Designing a Minibinder Against Cmr5

A lysine stood out on one helical face of Cmr5, its long, charged side chain set among aromatic and aliphatic neighbors near a proline. The target was this CRISPR type III-B/RAMP module-associated protein from Pseudomonadota, possibly a single domain of it, and the binder was a helical miniprotein of 89 residues.

Target sequence: MQMEEYELASASRRADVEMLLSGGNPRTTAAVHLGGVAVECKLKALIAEYHEIDAWEECSRRKKDPRLGQPIPRPGHGLFAAIKLMDTVYRKAKADPMFLSHLDRVMHPAGATSLDFIELRYVASELDRNALSSWQQSFRYVVNWLIKNKGS

Starting binder: SEYYDEEDKEIVEKQLEKLEEAKESGDASDEEIEEAIHLMKVVLYFMGNFDPEEYEKKVKNLSIEERLDVMIEIAEKMLEKIEEELKRQ

Backbone model:
């Protein structure tokens, strides 16, 4: 999958979040799950841009971040691990505990010991009002932070 | 990264200072203490030398003040590790 496809997928997932949370019957678990996927896709696009990866598969293993000392893998669902693949973004994130706290809420939407956002695809119940409110704040913070701090 | 730098030391020192202030203050609410612990946890997790699930198991039955003490000890050990790394440079 190419960098541009991840960027479009991220934007599409953000639109899904807005739709799922609008109106009188919000679908919170689906929105929070897809919000995590939106951040994951954004991170994949940023990593590919940062390392000039045209197509991820075999190409990512041939380019190395000198600080990491290894080929650049395609990240999985680990949002924190994905940040570490971009040295300048990693350094900014490391110095910003509030960003790390918000990223943790995106990763674990109902709290630090809760299921991660991917596991929510198996969950039938909805988030309570406080958990949803905290998540929305963190989701907005993370998306804005990534836009401001990308690649440079 | 496989080693730490001066910036890493400053980051951990800043968060440890918040933990120590929460411990020394008579005015810190449980929520403020929990936030300070949480901010240290995410920093340590991101630096790669912290297991959040193991921490939670260790502190499961501890009071908020005891949880704070455990986190302070963890942060102090992290600083020792960073200082040792800086000496090798």

Every structure and every effect on binding described here came from computational prediction, and none was measured.

The lysine was the target's Lys94. From the binder's first helix, Asp8 formed a salt bridge with it, while Ile11 rested against it and target Ala95. From the second helix, binder Phe46 lay among target Phe80, Ile83, Lys84, Tyr90, Ala93, Lys94 and Leu100, and binder Val42 met target Leu100, Ser101 and Asp104. Each candidate was made by editing the best design so far, the incumbent, and was compared with it.

1. A28S brought a large predicted loss. Binder Ala28 sat in a loop with no lasting target contact, yet the serine version could not be placed reliably on the target. The contacts did not explain this, and the starting design remained the incumbent.

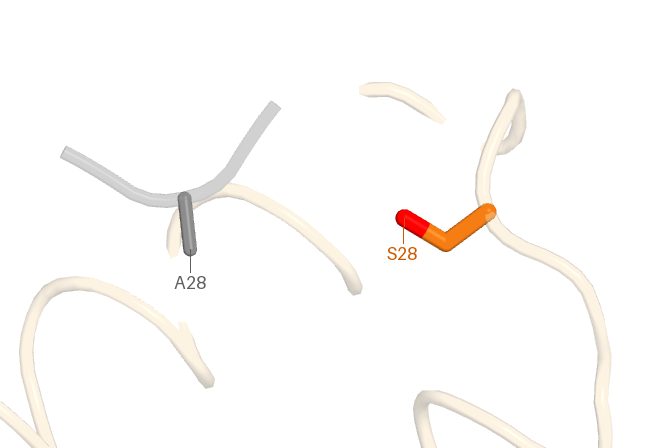
A28S overlaid on the earlier design's pose, with no target residue near enough to draw; close-ups show the old side chain in gray, the new in orange and target residues in blue. In every panel, a dashed line is a polar contact in that particular model; a bond that most other predictions lack is treated as absent in the text.

2. D8Q, Q15V, L39Q and V42Y were together computed to be strongly unfavorable, and no dependable binding mode emerged. The edits removed the acid paired with target Lys94, changed binder residues 15 and 39 beside target Pro97, and put a bulky ring where valine had met target Leu100. Any of these could have contributed.

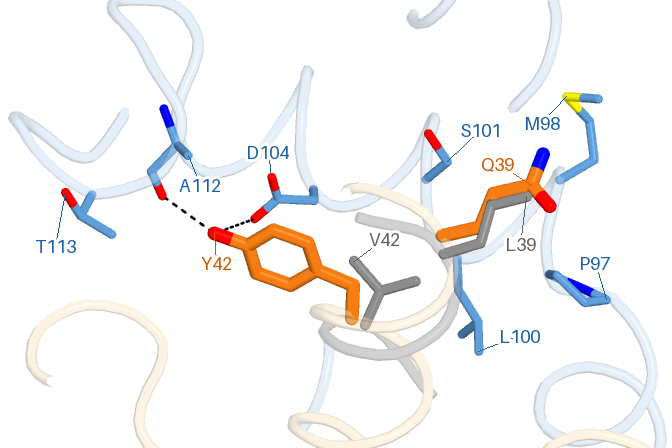
V42Y and L39Q near target Pro97, Met98, Leu100, Ser101 and Asp104.

3. E6Q, V42M, E53K and K57E yielded a predicted gain, and this candidate became the incumbent. Binder Met42 kept the valine's contacts and also reached target Phe80, although binder Gln15 eased away from target Pro97. The other edited positions made no persistent target contact. A longer, flexible hydrophobic chain at 42 was a plausible cause, but the edit was not isolated.

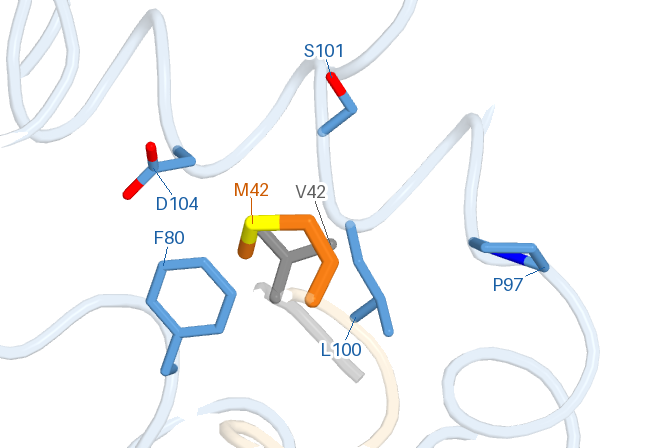
V42M with target Phe80, Pro97, Leu100, Ser101 and Asp104.

4. Combining D8M, Y45K and F46W produced a large predicted loss, with no trustworthy placement. The binder gave up the acid facing target Lys94 and the ring lying against target Phe80, while tryptophan may have crowded the pocket that Phe46 had filled. These effects could not be separated.

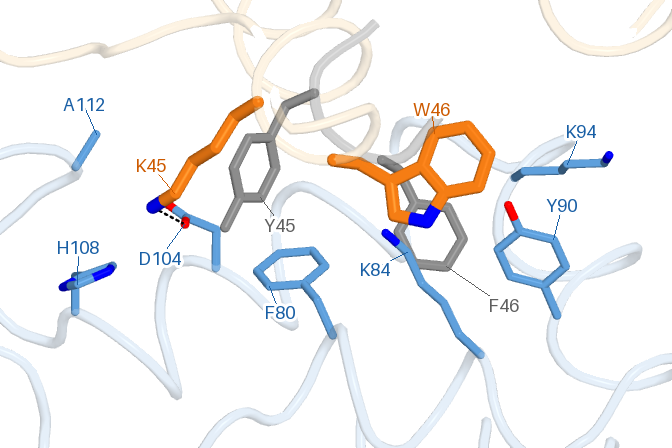
F46W and Y45K near target Phe80, Lys84, Tyr90 and Lys94.

5. E7Q, I11A, Q15S and F46I were also computed to be strongly unfavorable. Binder residue 7 traded its salt bridge with target Arg91 for hydrogen bonds and packing, Ala11 only grazed target Lys94, and Ser15 stayed marginal at target Pro97. Binder Ile46 gained a backbone hydrogen bond to target Tyr90 but lost target Ile83, Ala93 and Lys94. Binder Met47 left Lys94 too, so thinner packing around that lysine was a likely contributor.

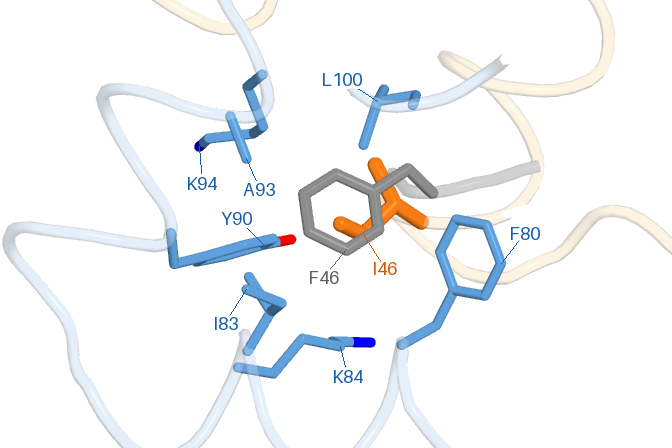
F46I among target Phe80, Ile83, Lys84, Tyr90, Ala93, Lys94 and Leu100.

6. Q15V alone gave a predicted loss. Both glutamine and valine at this first-helix position merely brushed target Pro97, so the contacts offered no explanation. Valine's lower helix propensity may have mattered.

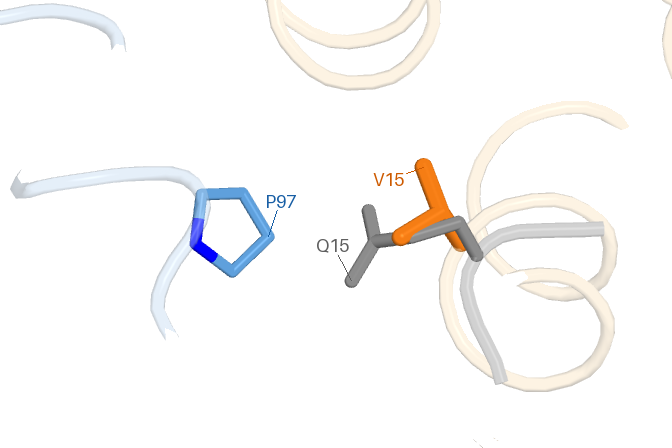
Q15V beside target Pro97.

7. E35I, L39M and F46L left the prediction essentially unchanged, and the incumbent stayed. Binder Leu46 kept the phenylalanine's contacts except target Ile83, which suggested that the pocket did not require a ring. Binder Met39 still met target Pro97, though binder Val43 no longer did, and residue 35 lost its faint touch on target Met98.

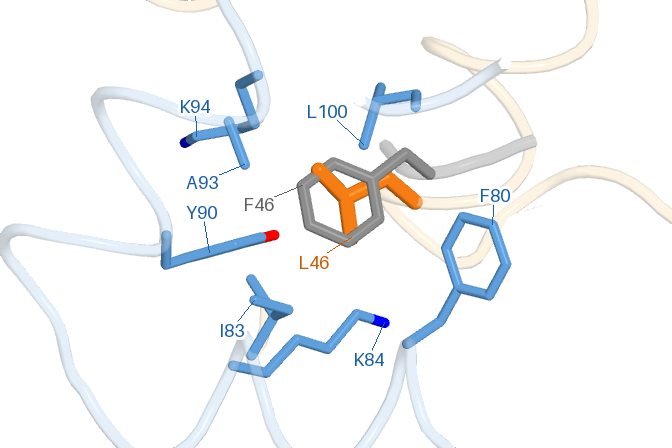
F46L with target Phe80, Ile83, Tyr90, Lys94 and Leu100.

8. For I11F, the predicted loss was large, and the binder found no convincing position. Its Ile11 had fitted against target Lys94 and Ala95. A rigid ring was probably too bulky there, since greater hydrophobic area helps only where there is room for it.

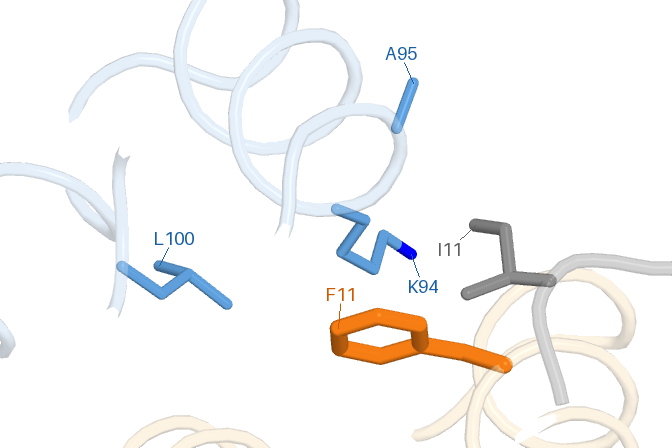
I11F near target Lys94, Ala95 and Leu100.

9. M47L was computed to be favorable and was carried forward. At the end of the binder's second helix, leucine leaned on target Lys94 as methionine had. Around it, binder Asp5 gained a salt bridge to Lys94, Glu7 settled against the same lysine, and Gln15 returned to target Pro97. The more compact side chain may have let the first helix seat more closely.

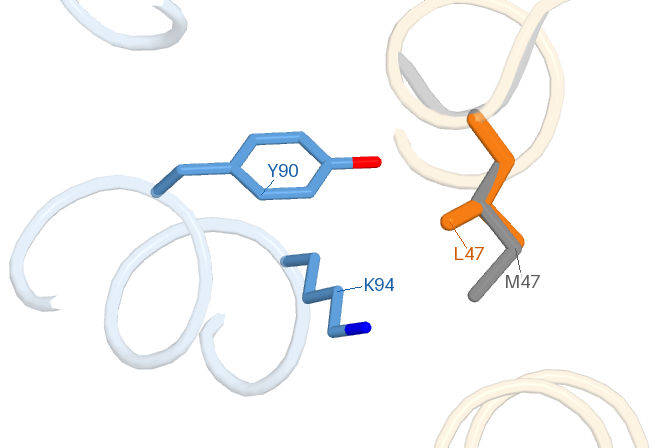
M47L beside target Tyr90 and Lys94.

10. L39M, N61G and E80A were neutral in the prediction and were not kept. Binder Met39 extended from target Pro97 to Met98, but binder Gln15 lost its hold on Pro97, possibly an even exchange. Binder positions 61 and 80 had no regular target contact before or after.

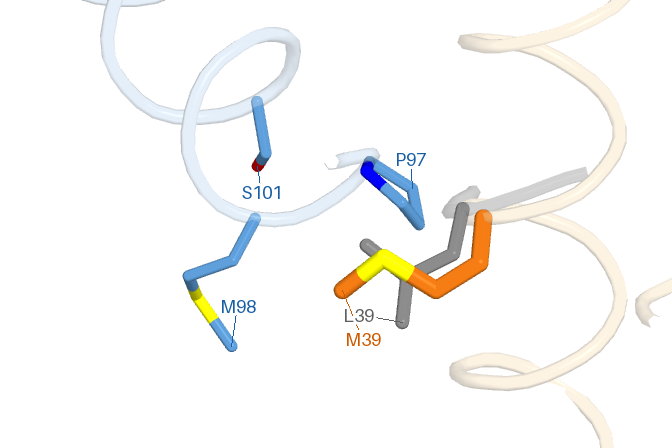
L39M with target Pro97, Met98 and Ser101.

11. A large predicted loss followed M42Q. Binder Gln42 still met target Leu100, Ser101 and Asp104, and even hydrogen-bonded to Asp104, but it no longer reached target Phe80. Because the two side chains are similar in length, the result pointed to polarity: the hydrogen bond apparently could not repay the cost of placing an amide against a hydrophobic surface.

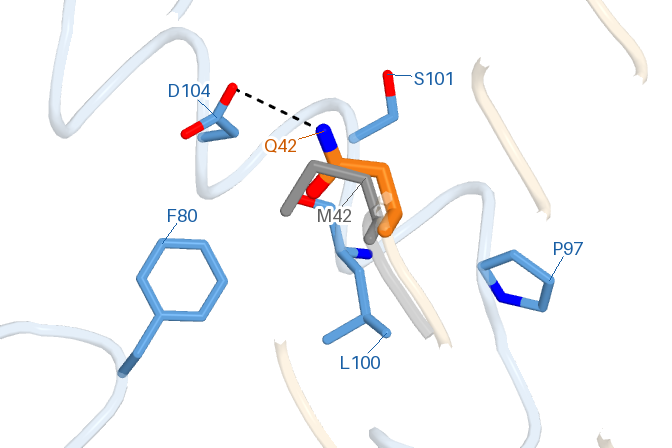
M42Q with target Phe80, Leu100, Ser101 and Asp104.

12. Q15T, Y45L and F46Q were computed to be strongly unfavorable, leaving the binding mode uncertain. The binder's contacts with target Pro97 through residue 15 and target Phe80 through residue 45 were both put at risk. Polar glutamine seemed a poor match for the largely hydrophobic pocket around binder residue 46, though its share was unknown.

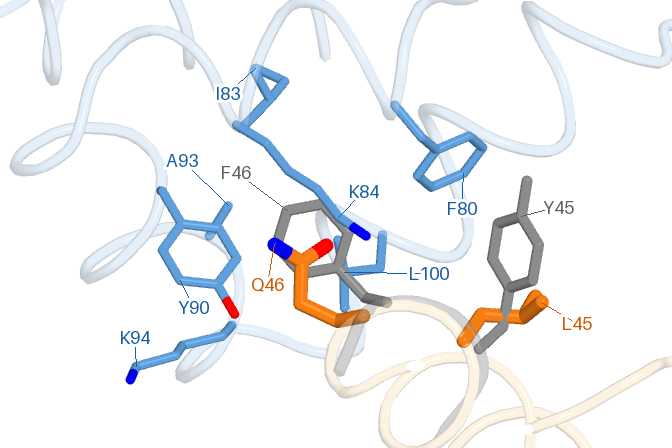
F46Q and Y45L overlaid on the earlier design's pose, near target Phe80, Ile83, Tyr90 and Leu100.

13. With E35M, L44M and M78Y came a predicted gain and a new incumbent. Binder Met35 only skimmed target Met98, as the glutamate had, and binder positions 44 and 78 stayed clear of any sustained target contact. The interface did not account for the gain, which may have arisen within the binder's own fold.

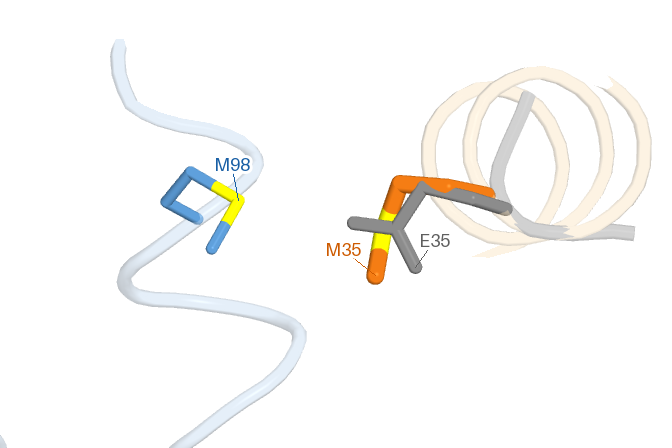
E35M beside target Met98.

14. E7D, D8E and L47V added up to a large predicted loss. The shorter binder Asp7 lost the salt bridges to target Arg91 and Lys94. Binder Glu8 kept its bridge to Lys94 and added a hydrogen bond to target Tyr90, and binder Val47 still touched Lys94. Net charge was unchanged, so the reach of the acids, the smaller residue at 47, or both probably mattered.

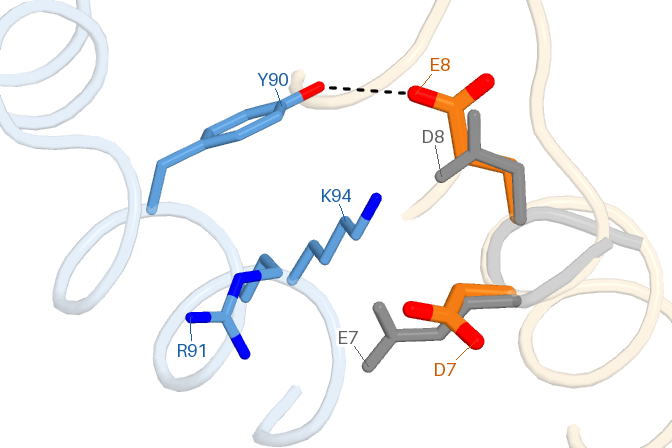
E7D and D8E with target Tyr90, Arg91 and Lys94.

15. On its own, L47F was computed to be strongly unfavorable. The ring contacted target Lys94 just as leucine had, but binder Met42 lost target Phe80. The extra bulk may have shifted the second helix, disturbing packing some distance from the edit.

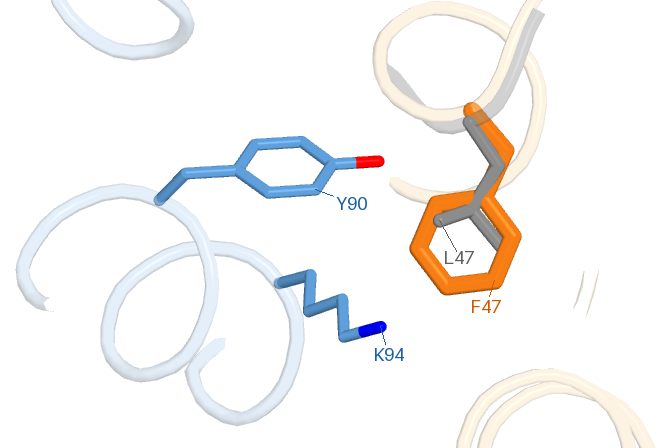
L47F beside target Tyr90 and Lys94.

16. D5F, L39V, M42K and F46R led to a large predicted loss and no credible complex. The binder lost an acid that had bridged target Arg91 and Lys94, and its side chain against target Pro97 and Met98 was shortened. Positive charges also replaced hydrophobic residues 42 and 46, facing an already basic surface. Each was a possible cause.

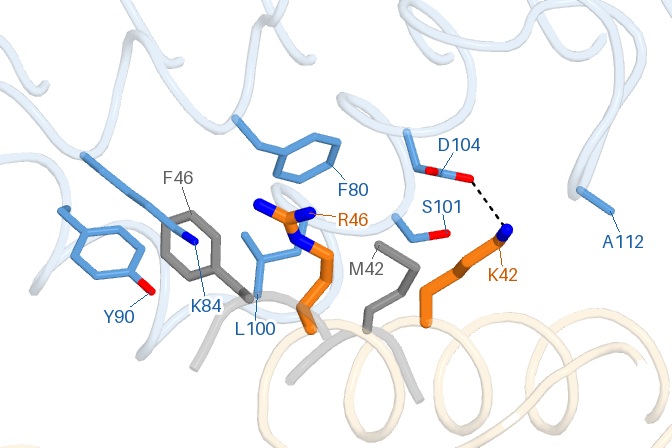
F46R and M42K near target Phe80, Lys84, Tyr90, Leu100 and Asp104.

17. F46M made no appreciable predicted difference, so the incumbent kept its phenylalanine. Binder Met46 retained the backbone hydrogen bond to target Lys84 and all the packing except with target Ala93. Elsewhere, binder Glu56 met target Thr113, while binder Met42 slipped off target Phe80. A flexible hydrophobic chain seemed able to stand in for the ring.

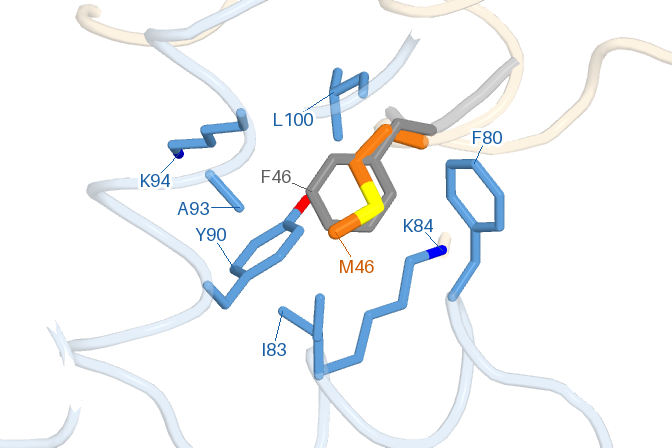
F46M among target Phe80, Ile83, Lys84, Tyr90, Lys94 and Leu100.

18. L39I, Y45D and L47F were computed to be strongly unfavorable. Binder Ile39 left target Pro97 and Met98, and binder Asp45 exchanged packing against target Phe80 for a backbone hydrogen bond to target Lys84. Binder Phe47 still met target Lys94, but binder Asp5 lost its salt bridges, as did Glu7 with target Arg91. New contacts from binder His38 and Phe46 did not compensate. L47F had already been costly alone, leaving the other edits' effects unclear.

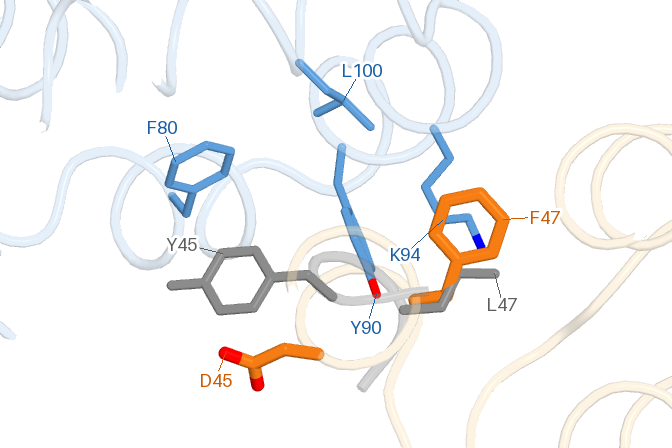
L47F and Y45D with target Phe80, Tyr90, Lys94 and Leu100.

The best design overall was candidate 13, which carried E6Q, E35M, V42M, L44M, M47L, E53K, K57E and M78Y. It showed a large predicted gain over the start, and its interface was modelled with confidence.

Final binder: SEYYDQEDKEIVEKQLEKLEEAKESGDASDEEIEMAIHLMKMVMYFLGNFDPKEYEEKVKNLSIEERLDVMIEIAEKYLEKIEEELKRQ

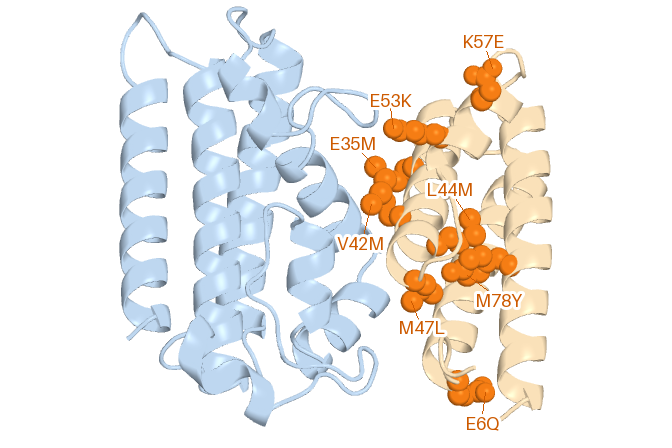
The whole final complex, with the target in pale blue, the binder in pale orange and side chains that differ from the start as orange spheres.

The predictions favored a binder that surrounded target Lys94 with both charge and close packing. Binder Asp5, Glu7 and Asp8 paired with its charged tip, with Asp5 and Glu7 also engaging target Arg91. Medium-sized aliphatic residues, Ile11 and Leu47, lay against the lysine, and leucine was preferred to methionine at 47.

Along the binder's second helix, the predictions favored hydrophobic side chains. Position 46 filled the pocket lined by target Phe80, Ile83, Tyr90 and Leu100 with phenylalanine, although methionine served about as well and leucine appeared tolerable. Methionine suited position 42, spanning target Phe80 and Leu100. Binder Tyr45 also covered Phe80, binder Gln15, Leu39 and Val43 surrounded target Pro97, and binder His38 hydrogen-bonded to target Ser101.

The clearest things to avoid, each predicted to be unfavorable alone, were phenylalanine at binder positions 11 or 47, glutamine at 42, valine at 15 and serine at 28. Removing or shortening the acids and placing polar or charged residues at 46 were also suspect, though these edits appeared only in combination with others.